Edits to a minibinder against Arcicella immunity protein 53

The target is immunity protein 53 of a polymorphic toxin system from Arcicella, or possibly one domain of it.

Target sequence: MKLYNMKESKKIQVTVIGYLGNEPSEWIKCTFKDYYGNSWDITIKDCDISGSWERQEVQFPVIGYLHGHVINQIKENRETIFEFDADISGSRKLNGEIISETVFMISEKNILS

The site consists mostly of strands and loops. It includes the target's hydrophobic L20, W27 and I88, polar T43, S89 and T102, and charged K45, D48, D85 and D87.

The binder has 78 residues and starts as: NSELSEEDERIIQLAILATMVFQLRKLQAQHKQGEVDVEFIQKVLKHLEDAKPHFEGHPELQELYELVEGAIQKVLNQ

A model of the two together, with the target as the first chain:
Amino acid sequence: MKLYNMKESKKIQVTVIGYLGNEPSEWIKCTFKDYYGNSWDITIKDCDISGSWERQEVQFPVIGYLHGHVINQIKENRETIFEFDADISGSRKLNGEIISETVFMISEKNILS
Amino acid sequence: NSELSEEDERIIQLAILATMVFQLRKLQAQHKQGEVDVEFIQKVLKHLEDAKPHFEGHPELQELYELVEGAIQKVLNQ
């Protein structure tokens, strides 16, 4: 019963689409899709996303990486889906409500080391 | 933070609260199983420290923040 702690640090690719405000700041906007095709928007501090971009030189969109751990796996539709426990919550709208999560269902092929 | 709209601030606040609630549930489950996950606890404590300024000046959300923070601290002190 220790599946959630047996995994190495992992990451998923996200698209960093800009700063939250009108000027460069610590708050950036990211997006990614989970296994089910839901688009998640993450508002996060730039120090919590790793990537190959520099603050002063960035031209959005850029590729970044959200860190976390795989805490479980399940089988669905003959595919392996990982429960990815991210460091930061993501959100999306569903029927006019904002729903937030820290555990994302991510296809095995989209989990990176 | 001076550039954030009211909607953007609310998005941040709700994301933070949702994260805290999930962290609380995970800590409670770990506690019931007698588990100590130092890395996760450090993540929770960092999140609490970073979260606090986002609720200043927002009485209802600040009350919710303090309620969930209190529950987290209670689990951590058991």

The starting design has no reliably predicted position on the target. Each variant is made from the best design so far, called the working design, and compared with it. All structures and outcomes here are computed predictions, untested by experiment.

1. D8W replaces a small acidic residue in the binder's first helix with a large aromatic one. With the binder's position uncertain, D8 has no assignable contacts. According to the structural model, the edit decreases binding. The placement remains unresolved, so contacts cannot explain the loss, and D8 stays.

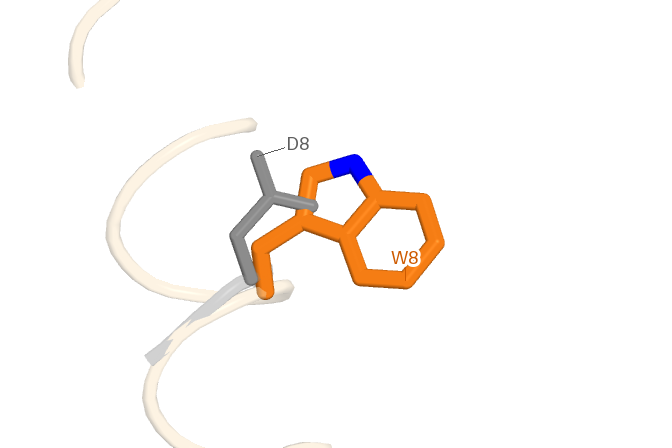
D8W, with the old side chain gray and the new one orange; target residues, blue in close-ups, are too distant to appear here. Dashes in these pictures mark polar contacts in a single prediction; only those that persist from model to model count as bonds in the text.

2. D8F puts a smaller, purely hydrophobic ring in place of the same aspartate. Predicted affinity stands below that of the working design, and the edit is dropped. Again no binding mode emerges, but the two results suggest that position 8 is poorly suited to aromatic bulk.

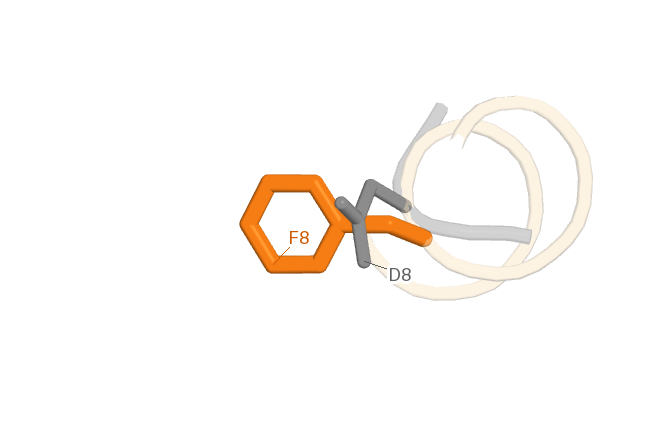
D8F, with no target residue near enough to show.

3. V44T exchanges a valine in the binder's second helix, with no established target partner, for a polar residue of similar shape. With this edit, the complex is expected to be about as stable as before. The added hydroxyl does not settle the binder's position, and V44 is retained.

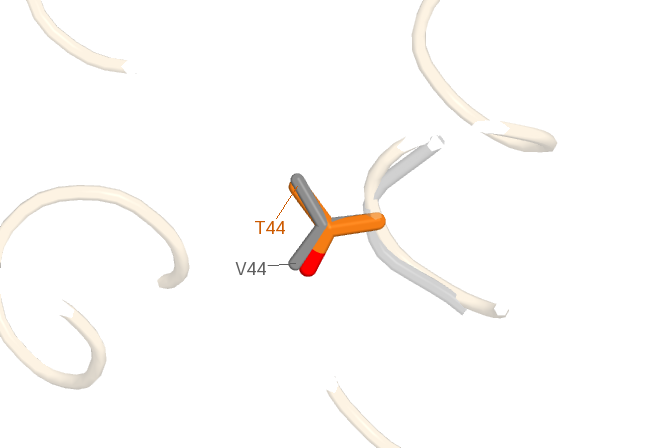
V44T, with no target residue within drawing range.

4. F22P replaces a first-helix phenylalanine whose contacts are likewise undefined. The prediction is that binding goes down, and the edit is discarded. The complex remains uncertain. Proline lacks the backbone amide hydrogen that a helix uses for hydrogen bonding, so helix distortion is a plausible cause.

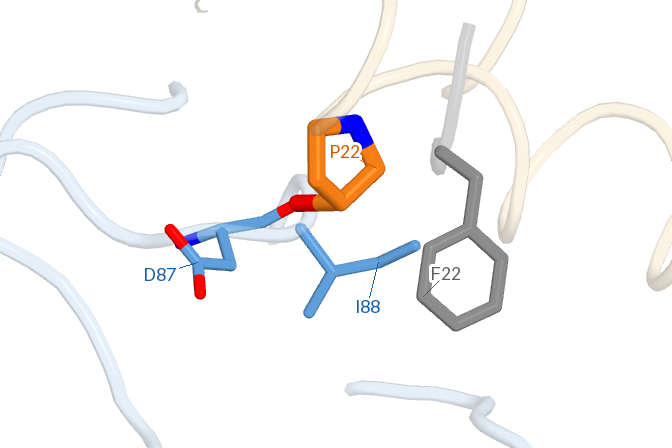
F22P beside target D87 and I88.

5. L4A shortens a residue in the binder's opening loop, while I12T and A15N make its first helix more polar. None of the original residues has a dependable contact. Carrying all three edits, the binder is predicted to bind worse than the working design, and none is kept. It still lacks a defined position. Lost hydrophobic surface may matter, but the individual effects cannot be separated.

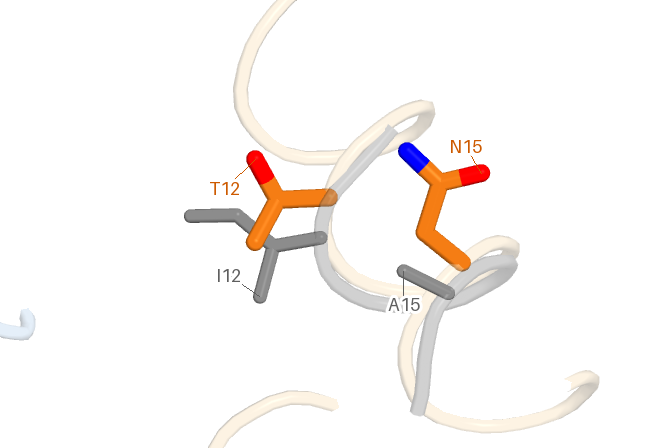
A15N and I12T, with no target residue close enough to appear.

6. A15P replaces a helix-favoring alanine, as yet without a known partner, in the middle of the binder's first helix. In the structural model, the edit decreases binding, so A15 stays. No reliable contacts appear. As at position 22, proline probably disturbs the helix.

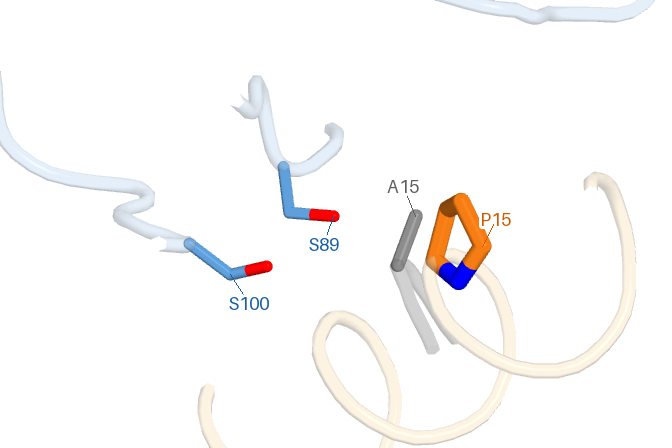
A15P with target S89 and S100.

7. Q30L makes a polar position late in the binder's first helix hydrophobic. The glutamine's contacts are undetermined. Computed affinity stands about level with that of the working design. Leucine does not establish a binding mode either, and the starting sequence remains in use.

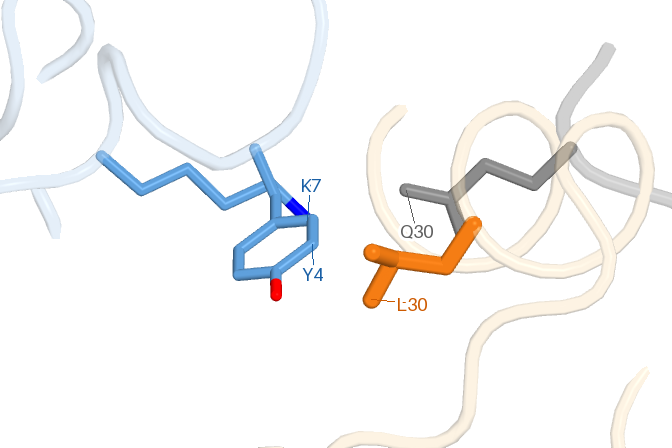
Q30L with target Y4 and K7.

8. F40Y adds a hydroxyl to a ring in the binder's second helix that has no defined target contact. With this edit, the complex is predicted to be more stable, and the variant becomes the working design. The binder now takes a definite position, with its Y40 resting against target D87 and hydrogen bonding to it. Phenylalanine cannot donate this bond to a carboxylate, so the hydroxyl likely helps orient the binder.

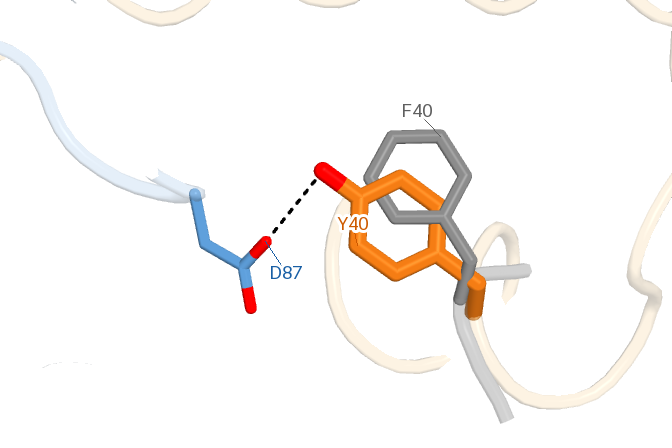
F40Y next to target D87.

9. V21K introduces a positive charge in the binder's first helix, where valine makes no persistent contact with the target. Predicted binding is sharply up, and the edit is carried forward. K21 makes no persistent contact either. Elsewhere, binder D50 comes to lie against target W27, binder I11 leaves target L20, and binder A15 and T19 each lose a hydrogen bond to target S89. These changes do not explain so large a gain. Longer-range attraction to the target's acidic residues is one possibility.

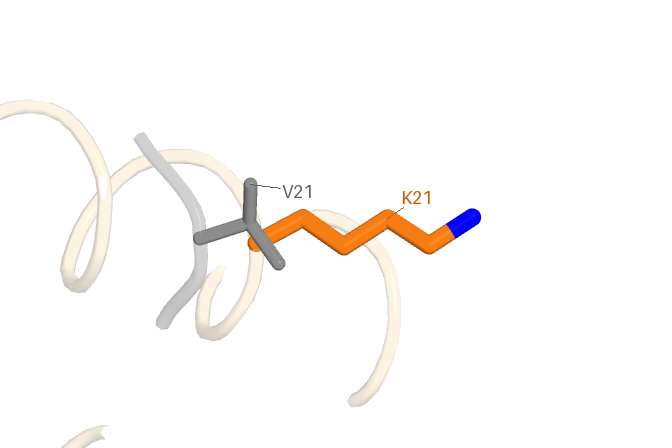
V21K, with no target residue near enough to draw.

10. L4Y, D8E and K26L alter the binder's opening loop and first helix. Binder L4 and D8 both lie against target L20, while binder K26 forms a salt bridge with target D85 and a hydrogen bond to the backbone of target A86. Carrying these edits, the binder is expected to bind far worse than the working design, and the set is rejected. The binder shifts. Its Y4 and E8 still touch target L20, and the tyrosine also meets target W27 and hydrogen bonds to target S25. Binder L26 instead contacts target Y4 and M6. Among other changes, binder D50 gains a salt bridge to target K45, while binder K43 loses one to target D87. Lost charge pairing at the target's aspartates is a likely cost, although no edit is isolated.

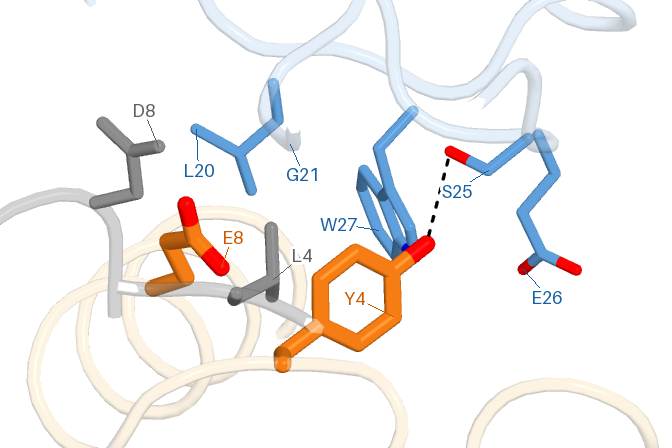
L4Y and D8E with target L20, G21, S25, E26 and W27.

11. A15L enlarges the binder's first-helix alanine that sits against target T43. According to the structural model, the edit greatly decreases binding, and it is not kept. The binder can no longer be placed reliably. The helix probably approaches the target too closely here to leave room for leucine.

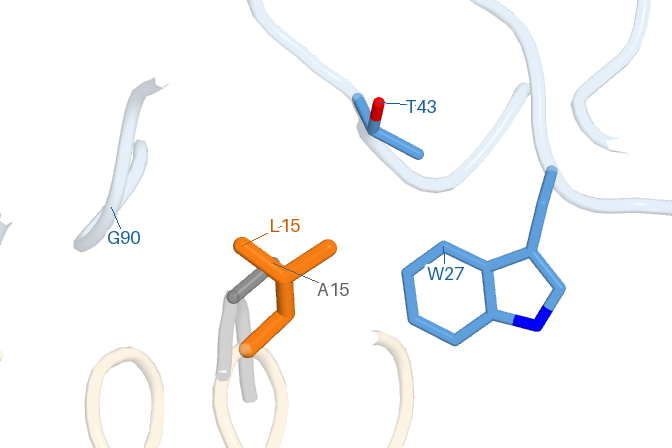
A15L with target W27, T43 and G90.

12. A15S, A18G and F22G alter one face of the binder's first helix. Beforehand, A15 contacts target T43, A18 grazes target S89 and S100, and F22 lies across target S100, E101 and T102. Predicted affinity stands above that of the working design, and all three edits are adopted. Binder S15 hydrogen bonds to the backbone of target T43, while the glycines make only slight contact, G18 with target S89 and both with target T102. The binder shifts, losing several contacts with target W27, and its R25 gains a salt bridge to target D85 and a hydrogen bond to target T102. Removing bulk may let the helix settle where these polar bonds can form, offsetting glycine's low helix propensity. The credit belongs to the set as a whole.

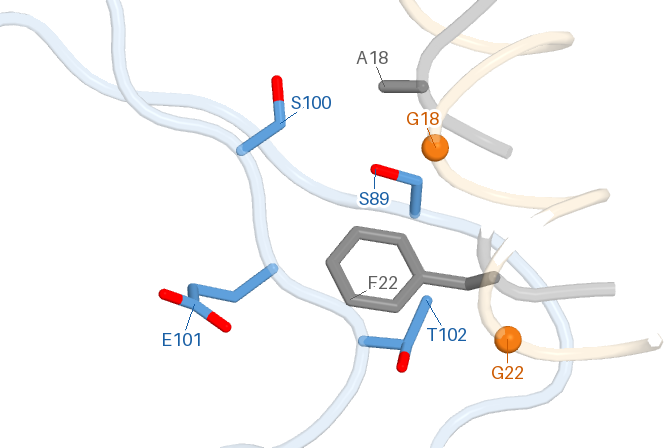
F22G and A18G with target S89, S100, E101 and T102.

13. L4Y, now on its own, replaces the binder's loop leucine that touches target L20. With this edit, the modelled complex is about as stable as before, so L4 stays. The tyrosine reaches target L20, S25 and W27 and hydrogen bonds to S25. Binder H47 gains a hydrogen bond to target D48, while binder H54 loses contact with target W27. Additional contacts thus need not improve predicted binding. The result also hints that D8E or K26L caused the loss in variant 10, though the surrounding sequence has since changed.

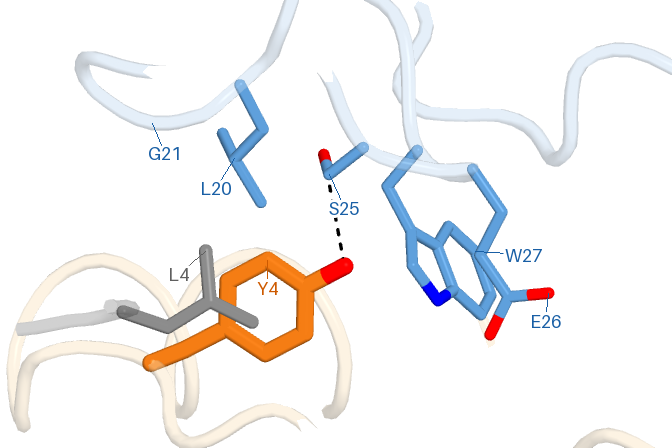
L4Y with target L20, G21, S25, E26 and W27.

14. L64N puts a polar amide in the binder's third helix, where leucine has no lasting contact with the target. The computed result is that binding falls steeply, and the edit is discarded. N64 does not engage the target either, yet binder K26 loses its contact and salt bridge with target D85 and its hydrogen bond to target A86. The leucine may support the binder's hydrophobic core and so hold the interface helices in place.

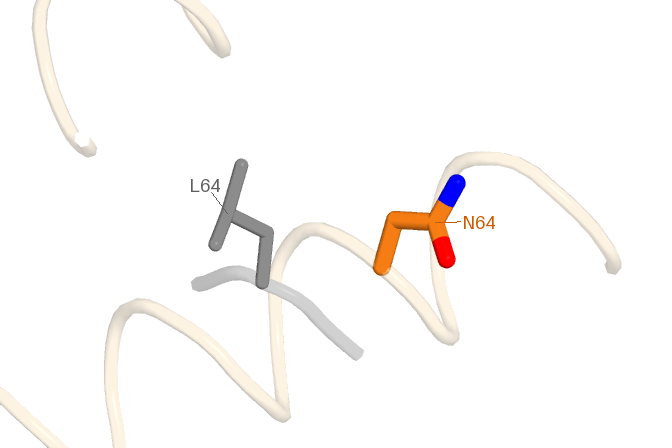
L64N, with no target residue close enough to be shown.

15. S15T adds a methyl group to the binder's first-helix serine, which hydrogen bonds to the backbone of target T43. Carrying threonine, the binder is predicted to bind worse than the working design, so serine stays. The hydrogen bond disappears, and T15 only brushes target T43, I88 and S89. Binder I11 loses contact with target T43, binder K43 loses its salt bridge to target D87, and binder K46 switches from target D48 to target D46. The branched side chain probably cannot aim its hydroxyl in this confined space, consistent with the result for leucine.

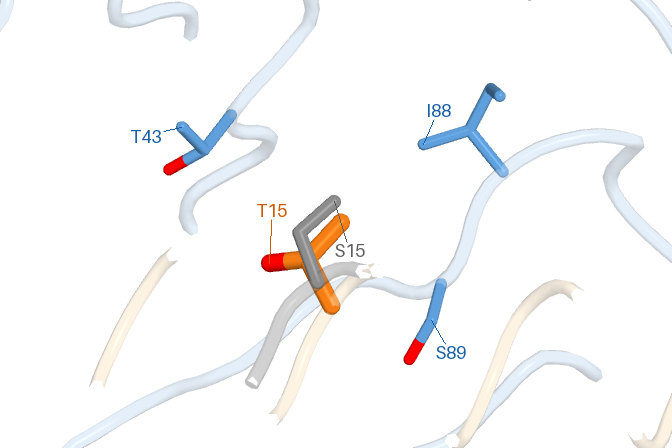
S15T with target T43, I88 and S89.

16. G18L and K26E add bulk and reverse a charge in the binder's first helix, while D37N neutralizes a loop residue. Beforehand, G18 lightly touches target S89 and T102, and D37 rests against target M6. K26 forms salt bridges with target D85 and D87 and hydrogen bonds to the backbone of target A86. According to the structural model, the edits greatly decrease binding, and none is retained. The binder shifts, with L18 against target S100, N37 grazing target Y4, and E26 lacking a stable partner. Binder K46 also loses its salt bridge to target D48. Repulsion between E26 and the target's aspartates is a likely cause, though crowding at position 18 or the loop edit may contribute.

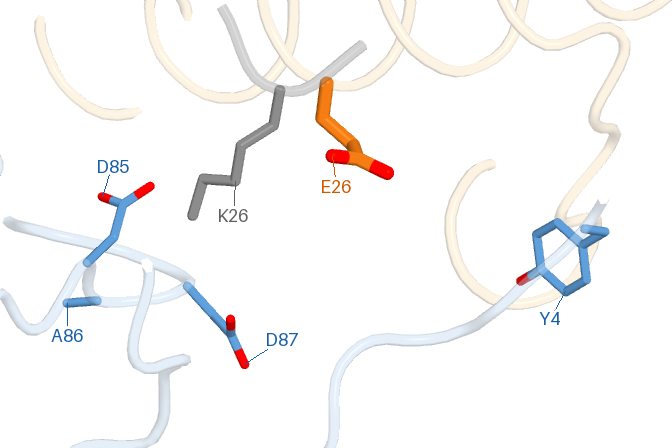
K26E with target Y4, D85, A86 and D87.

The best design overall is variant 12, which carries A15S, A18G, V21K, F22G and F40Y. It is predicted to bind far better than the starting design, and its interface is modelled with confidence.

Final sequence: NSELSEEDERIIQLSILGTMKGQLRKLQAQHKQGEVDVEYIQKVLKHLEDAKPHFEGHPELQELYELVEGAIQKVLNQ

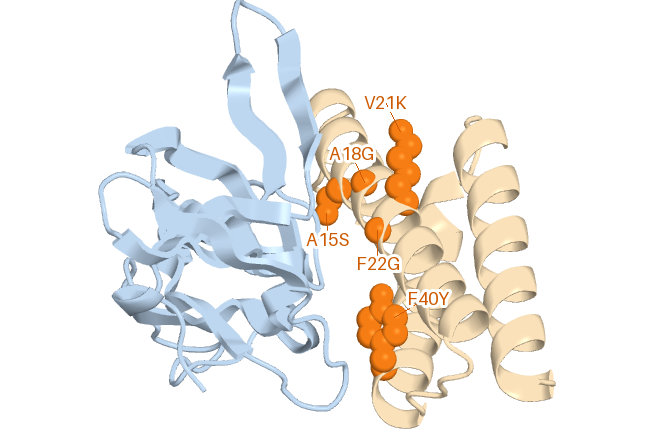
The final complex, with the target pale blue, the binder pale orange and side chains that differ from the start as orange spheres.

The predictions favor a binder that meets the target's acidic residues with positive side chains. Binder R25, K26 and K43 pair with the patch formed by target D85 and D87, and binder K46 pairs with target D48, while binder D50 complements target K45. Hydrophobic binder residues L4, I11 and I12 cover target L20, with binder I12 and H54 against target W27. Between these regions, binder S15 and T19 hydrogen bond to the target backbone at T43 and S89, respectively.

Small side chains are favored along this helix face: serine at 15 together with glycines at 18 and 22. The predictions also favor lysine at 21, tyrosine at 40 and leucine at 64, although none makes a steady target contact in the final complex. They argue against aromatics at binder position 8, proline within the first helix, bulky or branched residues at 15, a polar replacement such as asparagine at 64 and, on the evidence of combined edits only, removal of the positive charge at 26.